Recognition of the RelE toxin by a nanobody

The target was the bacterial addiction module toxin RelE: MKVIVRAKAKDDIDDLFAWIAKDNSTVAIKMVVNVHAHINRLETDGLAHMGHAGTVAGTLELVVYPYIIVYKVYERREIVIISVVHGARNR

The starting binder was a nanobody (VHH): QVQLVESGGGLVQAGGSLRLSCVVSGSISSISIMGWYRQAPGKQRELVAAILSSGRQAYVDSVKGRFTISKDNAKKTVYLQMNSLKPEDTADYFCNLYTGIGGPPNVWGQGTQVTVSS

In silico complex, binder last:
């Protein structure tokens, strides 16, 4: 599977990084690494649908507590990362 | 394959400055984290500063206001400007690239030694 990260998702990752880094730079880096690692797992064959159905039709959600990766799987073996949101603020 | 080569280390008196460079060879993902870590003898490697592909930066408290991380995308180079150096900054400094997406997940350079004398 080929993963494409949309500009909004890149901005969301930047924002969560900046927010956490105000208090703890090491935790901020570990969280961004963890988000990247979960996105990377979607590239593995058979794991593209491991997220649960999202609140928006046609999307999937992968939890990286306390954040949620919102993504979509396309028939051309592409995965688009749409956003990364905080679970408490969007549930 | 991706490789990282650090340079710019050396011996400097307390209060002095050094600029470290990390040159990246190979392809870099559009979403990546680059950072500087350091390891003093007998201690664990610790984060110093990091920069996202977007340009967002983070620093550990012990270096805030003294160190600046930056990058030059055209030269595929990440820098660490170290001002107001202290003896406790003495360590091997390592460049790190983490992408996890479409590329090698965790790449380290060989390190460059910084020694700060009293």
């Amino acid at each position: 599977m080929k993963v494409i990260v949309r500009a909004k998702a890149k901005d969301d990752i930047d924002d969560l990084f900046a927010w956490i880094a105000k208090d703890n730079s090491t935790v901020a880096i570990k969280m961004v690494v963890n988000v990247h690692a979960h996105i990377n797992r979607l590239e593995t064959d058979g794991l593209a649908h491991m997220g649960h159905a999202g609140t928006v039709a046609g999307t999937l959600e992968l939890v990286v507590y306390p954040y949620i990766i919102v993504y979509k799987v396309y028939e051309r073996r592409e995965i688009v990362i749409i956003s990364v949101v905080h679970g408490a603020r969007n549930r | 394959q991706v490789q990282l080569v650090e340079s710019g280390g050396g011996l400097v008196q307390a209060g002095g400055s050094l600029r470290l460079s990390c040159v990246v060879s190979g392809s870099i993902s559009s979403i990546s984290i680059m950072g500087w870590y350091r390891q003093a003898p007998g201690k664990q490697r610790e984060l110093v500063a990091a920069i996202l592909s977007s340009g967002r930066q983070a620093y550990v408290d012990s270096v805030k206001g003294r160190f600046t991380i930056s990058k030059d995308n055209a030269k595929k180079t990440v820098y660490l400007q170290m001002n107001s150096l202290k003896p406790e900054d003495t360590a091997d400094y390592f460049c790190n690239l983490y992408t996890g997406i479409g590329g090698p997940p965790n790449v380290w350079g060989q390190g460059t030694q910084v020694t700060v004398s009293s």

The site was largely helical. The target presented a nonpolar surface at Phe17, Ile29, Val32 and Val33, bordered by Asp14, Asp15 and Ser25, which met the binder's CDR2, Ile33 and framework Leu47. Target strand residues Val3 and Val5 joined Lys10, His36, Ile39, Asn40 and Glu43 in a region facing CDR1 and CDR3.

All structures and binding outcomes here were computed predictions, and none was measured. Numbering is sequential along each chain and follows no antibody scheme. Every mutation was in the binder, and the partners named for its residues belong to the target. Each variant was built on and compared with the reference, the best design up to that point.

1. Ala58 in CDR2, which lay against Phe17, was changed to Pro. In this variant, predicted recognition of the target was far poorer than in the reference. No reliable bound arrangement emerged. Proline lacks an amide hydrogen and restricts the backbone, so it may have distorted this segment.

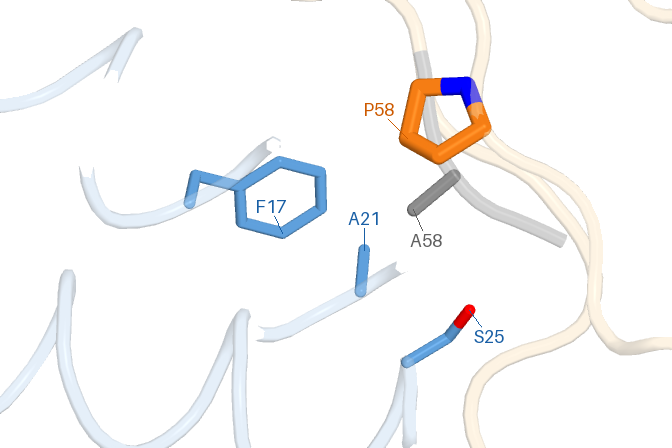
Ala58 to Pro, with the old side chain gray, the new one orange, and target Phe17, Ala21 and Ser25 blue. Dashes in these pictures mark polar contacts in a single prediction; the description keeps to bonds found in a majority of the models.

2. Ser32 in CDR1, which only grazed His36, was changed to Tyr. Predicted binding rose, and the variant became the reference. The tyrosine also only grazed His36, but binder Gly100 gained a hydrogen bond to Asn40 between backbones, while Ile31 left His36 and Leu52 left Asp14. The benefit may have been indirect, through loop positioning.

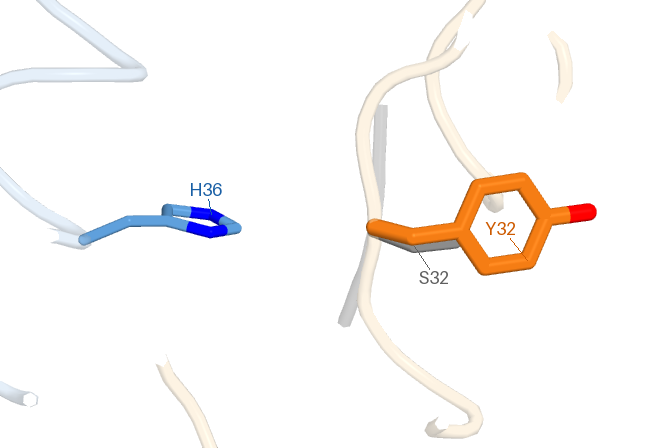
Ser32 to Tyr beside target His36.

3. Ala58 to Gln was combined with Ile101 to Val in CDR3. The alanine had touched Phe17 and Ser25, and the isoleucine Ile39. Relative to the reference, the pair weakened the modelled association. Gln58 added Ala21 and a hydrogen bond to Ser25, whereas Val101 scarcely reached Ile39. Lost nonpolar packing may have outweighed the new bond, although neither mutation was isolated.

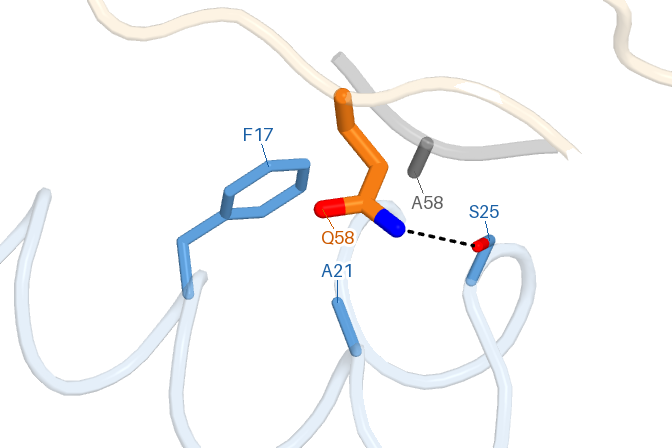
Ala58 to Gln near target Phe17, Ala21 and Ser25.

4. Gly102 to Tyr and Gly103 to Ser were made together in CDR3. The Gly102 backbone had hydrogen-bonded to Glu43, while Gly103 had no regular partner. Predicted recognition was poorer than in the reference. Tyr102 lost the bond and merely brushed Asn40, and Ser103 found no lasting contact. The loop may need conformations most accessible to glycine.

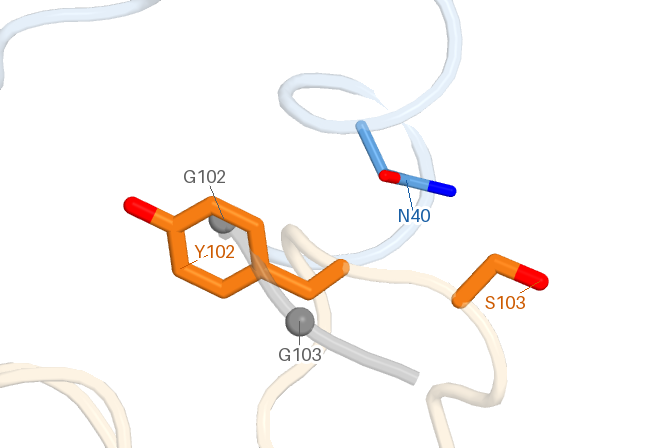
Gly102 to Tyr and Gly103 to Ser near target Asn40, with the old binder laid onto the new pose.

5. Arg56 to Ser accompanied Tyr59 to Lys in CDR2. The arginine had lain against Asp14, Phe17 and Ala18 and formed a salt bridge with Asp15, and the Tyr59 backbone had bonded to Ser25. Computed binding stayed about level, and the reference was retained. Ser56 touched only Phe17, while Lys59 preserved the backbone bond. The salt bridge appeared dispensable, although new packing by binder Tyr32 and Ile33 may have compensated.

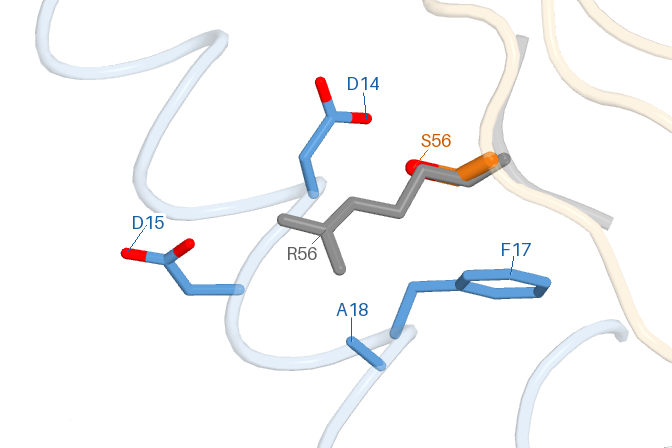
Arg56 to Ser near target Asp14, Asp15, Phe17 and Ala18.

6. Ile31 to Val in CDR1 was paired with Tyr98 to Leu in CDR3. The isoleucine had touched Val5 and Lys10, and the tyrosine Val33 and His36. The pair strengthened the predicted association, and both were carried forward. Val31 kept the same partners, Leu98 kept only Val33, and binder Thr99 settled against Val33 and His36. Removing the ring may have made room for Thr99, but the credit could not be divided between the mutations.

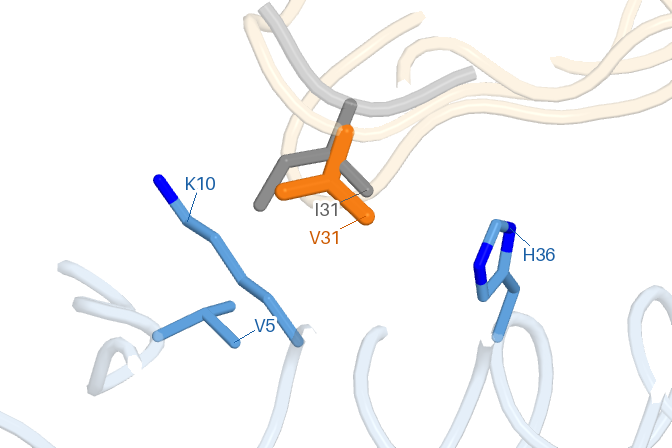
Ile31 to Val near target Val5, Lys10 and His36.

7. Ile101, by now nestled among Val3, Val5, His36 and Ile39, was changed to Leu. In this variant, predicted recognition was far poorer than in the reference. Leu101 held no persistent contact, and the binder shifted, drawing Ile33 and Ala50 away from target Ile29. Since the two side chains are isomers, this patch probably selected for shape as well as hydrophobicity.

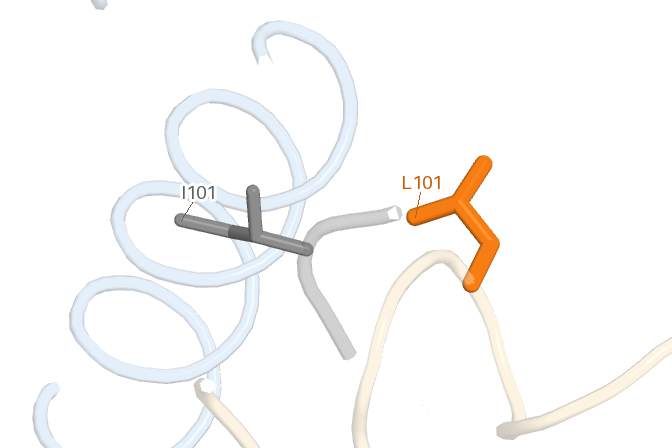
Ile101 to Leu, with the old binder laid onto the new pose and no target residue near enough to draw.

8. Leu98, which rested on Val33, was changed to Asn. Predicted binding dropped sharply. Asn98 still reached Val33, but binder Thr99 no longer did. Placing an amide against a nonpolar surface probably cost hydration without adequate return.

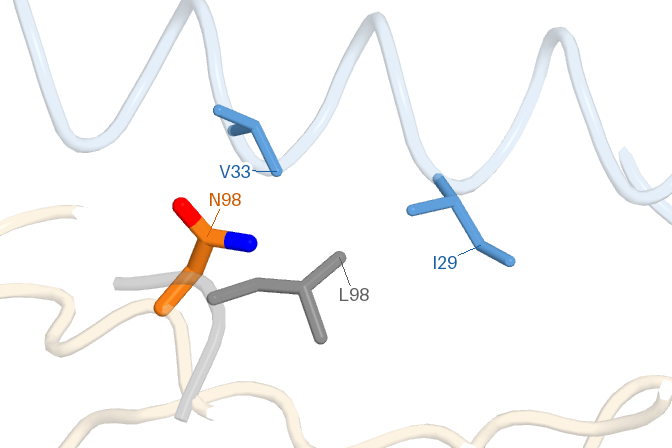
Leu98 to Asn beside target Ile29 and Val33.

9. Ser54 in CDR2, hydrogen-bonded to Asp14, was changed to Lys. Relative to the reference, this weakened the modelled association. Lys54 exchanged that bond for packing against Lys10 and a salt bridge with Asp11. A flexible ion pair beside another positive charge may have been worth less than the short hydroxyl's bond.

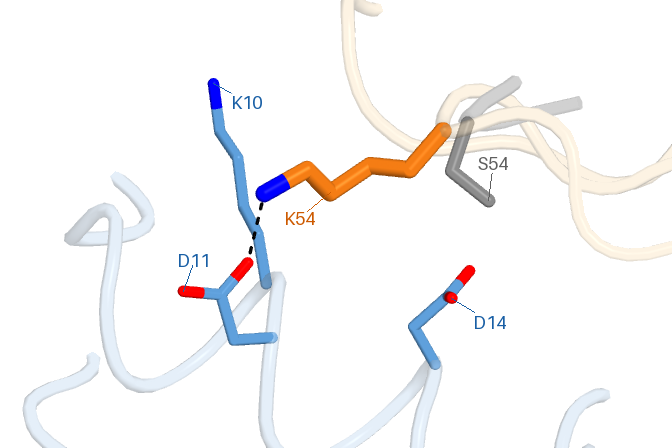
Ser54 to Lys near target Lys10, Asp11 and Asp14.

10. Leu52 to Met in CDR2 was combined with Ile101 to Pro. The leucine had touched Asp14 and Phe17, and the isoleucine Val3, Val5, His36 and Ile39. Predicted recognition was far poorer than in the reference. Met52 kept only Phe17, and Pro101 traded His36 and Ile39 for Glu43. An incompletely filled patch at 101 was a plausible cause, though either mutation could have contributed.

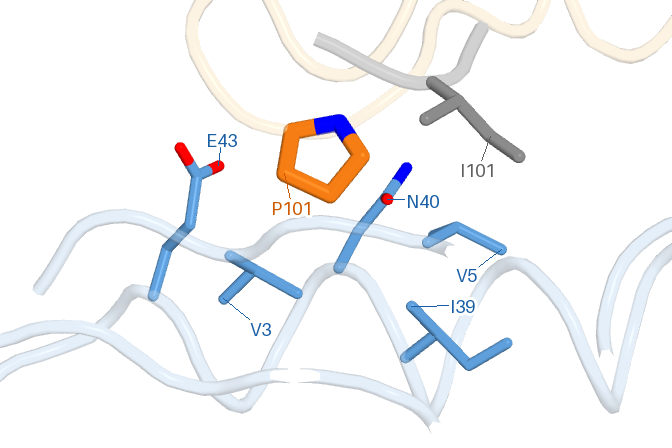
Ile101 to Pro near target Val3, Val5, Ile39 and Glu43, with the old binder laid onto the new pose.

11. Gly100 in CDR3, whose backbone bonded to Asn40, was changed to Ala. Computed binding stayed about level, and the mutation was not kept. The bond persisted, and the added methyl group apparently neither obstructed the loop nor found a partner.

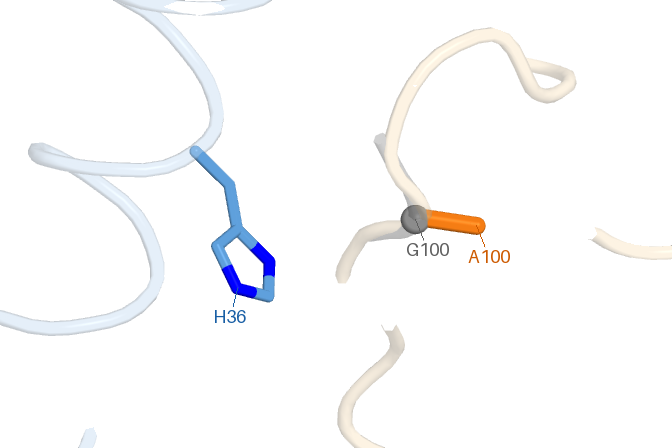
Gly100 to Ala near target His36.

12. Ile33 in CDR1, seated on Ile29 and Val32, was changed to Asn. This greatly weakened the predicted association, and the binder could not be placed with confidence. The polar amide probably deprived the interface of a central hydrophobic support.

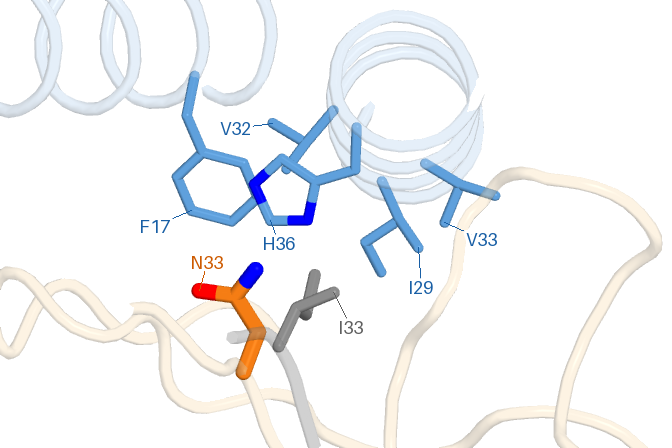
Ile33 to Asn near target Ile29, Val32 and Val33, with the variant laid onto the earlier design's pose.

13. Tyr32, in marginal contact with His36, was changed to Leu. In this variant, predicted recognition was far poorer than in the reference. Leu32 packed more fully against His36, yet binder Val31 lost Val5 and Lys10, and Ile33 lost Ile29. Tyrosine, favored over both serine and leucine, may have served to position its neighbors.

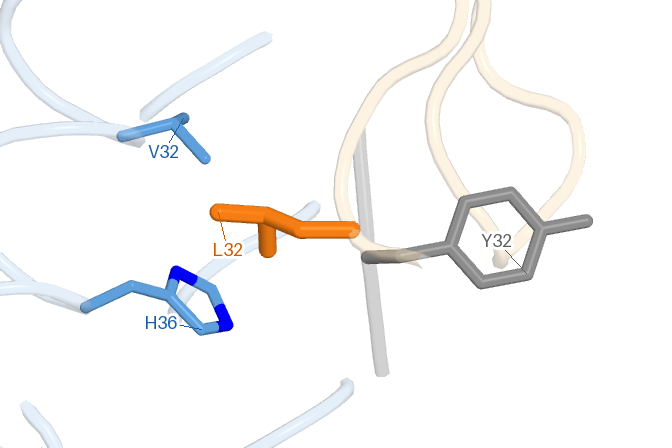
Tyr32 to Leu beside target Val32 and His36.

14. Leu98 to Asn and Ile101 to Leu were combined, replacing the residues that lay on Val33 and on Val3, Val5, His36 and Ile39, respectively. Predicted binding dropped, though less steeply than with either alone. Asn98 retained Val33 and hydrogen-bonded to His36, Leu101 held only Val3 and Val5, and binder Thr99 lost its packing. The new bond may have offset part of the damage.

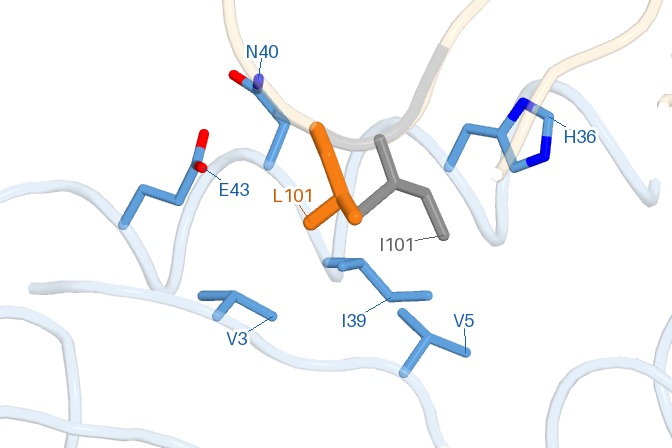
Ile101 to Leu near target Val3, Val5, His36 and Ile39.

15. Ile101, in contact with Val3, Val5, His36 and Ile39, was changed to Ser. Relative to the reference, this greatly weakened the modelled association. Ser101 reached only Val3, and was presumably too small and polar to cover the patch.

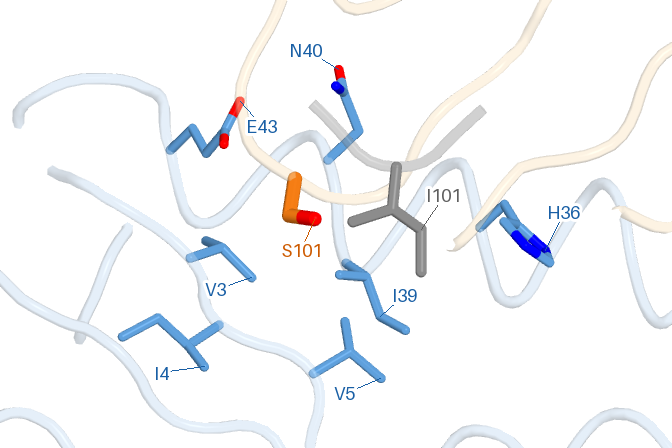
Ile101 to Ser near target Val3, Val5, His36 and Ile39.

16. Leu98, which rested on Val33, was changed to Met. Predicted recognition improved, and this variant became the reference. Met98 touched Ile29 as well as Val33, probably because its longer, flexible side chain could follow the nonpolar helix face. The gain came despite loss of the salt bridge from binder Arg56 to Asp15.

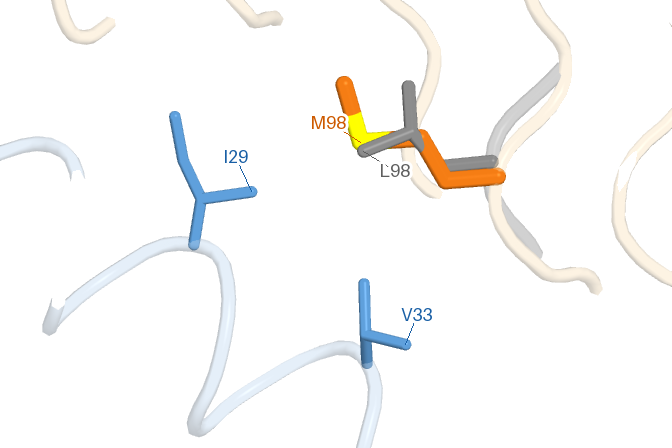
Leu98 to Met beside target Ile29 and Val33.

17. Gly100, still bonded through its backbone to Asn40, was changed to Ala in the new reference. Computed binding stayed about level, and glycine was retained. Ala100 kept the bond, binder Ser30 gained a hydrogen bond to Lys10, and the Arg56 salt bridge returned, suggesting that these polar additions counted for little.

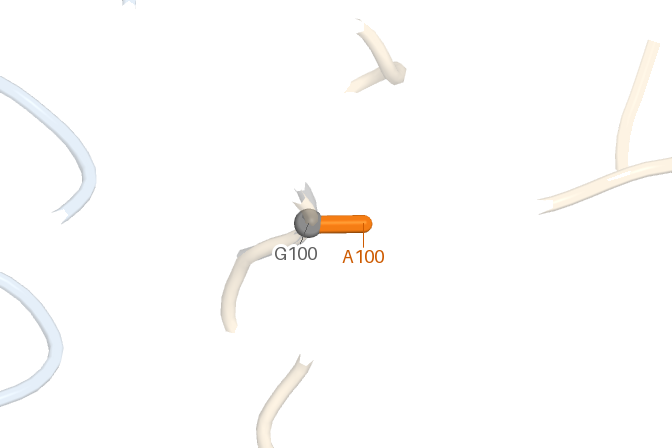
Gly100 to Ala, with no target residue near enough to draw.

18. Ser30 in CDR1, which lightly brushed Lys10, was changed to Asp. This left the predicted association essentially unaltered, and the reference stood. Asp30 formed a salt bridge with Lys10, and binder Arg56 regained its own with Asp15. The cost of shedding water may have cancelled the attraction.

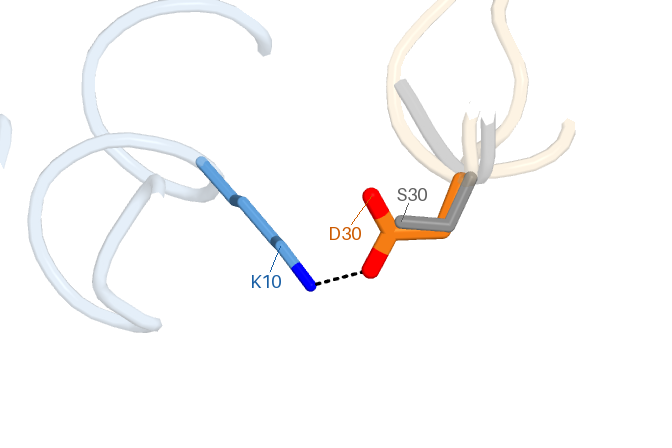
Ser30 to Asp beside target Lys10.

19. Gly103, which skimmed Asn40, was changed to Pro. In this variant, predicted recognition was far poorer than in the reference. Pro103 scarcely met Glu43, while binder Met98 lost Ile29, and Thr99 lost Val33 and its hydrogen bond to His36. The rigid ring probably reshaped CDR3.

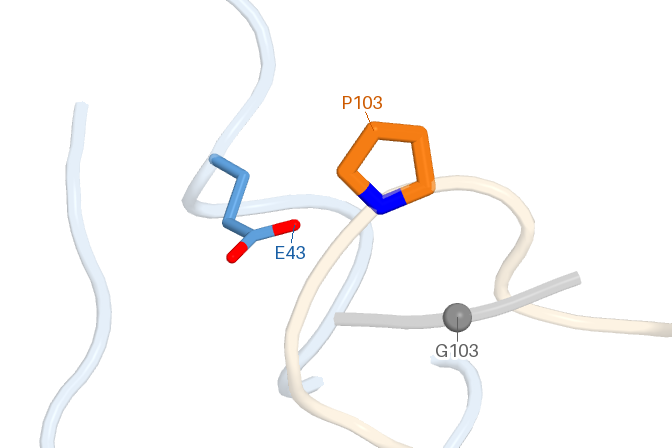
Gly103 to Pro near target Glu43.

The best design was variant 16, which carried Ile31 to Val, Ser32 to Tyr and Tyr98 to Met, the last by way of Leu. Its interface was modelled with confidence, and its predicted binding was far better than that of the starting nanobody.

Its sequence was: QVQLVESGGGLVQAGGSLRLSCVVSGSISSVYIMGWYRQAPGKQRELVAAILSSGRQAYVDSVKGRFTISKDNAKKTVYLQMNSLKPEDTADYFCNLMTGIGGPPNVWGQGTQVTVSS

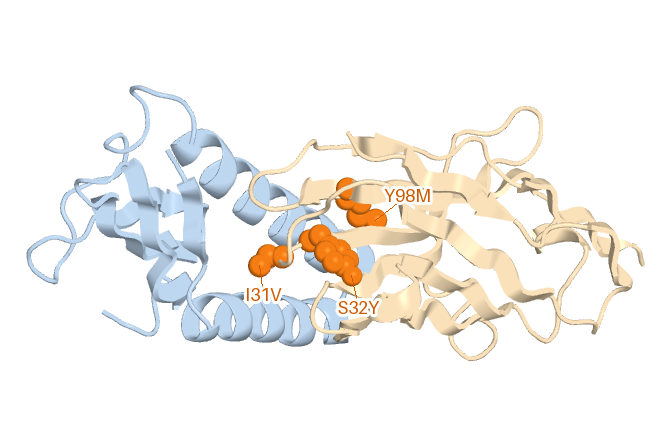
The whole final complex, with the target pale blue, the binder pale orange and the side chains that differ from the start as orange spheres.

The predictions favored a binder with closely fitted nonpolar side chains. Ile101 covered target Val3, Val5, His36 and Ile39, and every variant that replaced it fared worse. Ile33 lay on target Ile29 and Val32, and flexible Met98 spanned Ile29 and Val33. Binder Val31, Leu47, Ala50, Leu52 and the small Ala58 extended this packing, while aromatic Tyr32 seemed to help indirectly. The favored design also kept short polar links, from Ser54 to target Asp14, from Thr99 to His36, and from the backbones of Tyr59 to Ser25 and of Gly100 and Gly102 to Asn40.

The predictions disfavored polar residues at binder positions 33, 98 and 101, proline at 58 or 103, leucine at 32, lysine at 54, and the joint replacement of Gly102 and Gly103. Added salt bridges brought no predicted gain, whereas fuller coverage of the target's hydrophobic helix face did.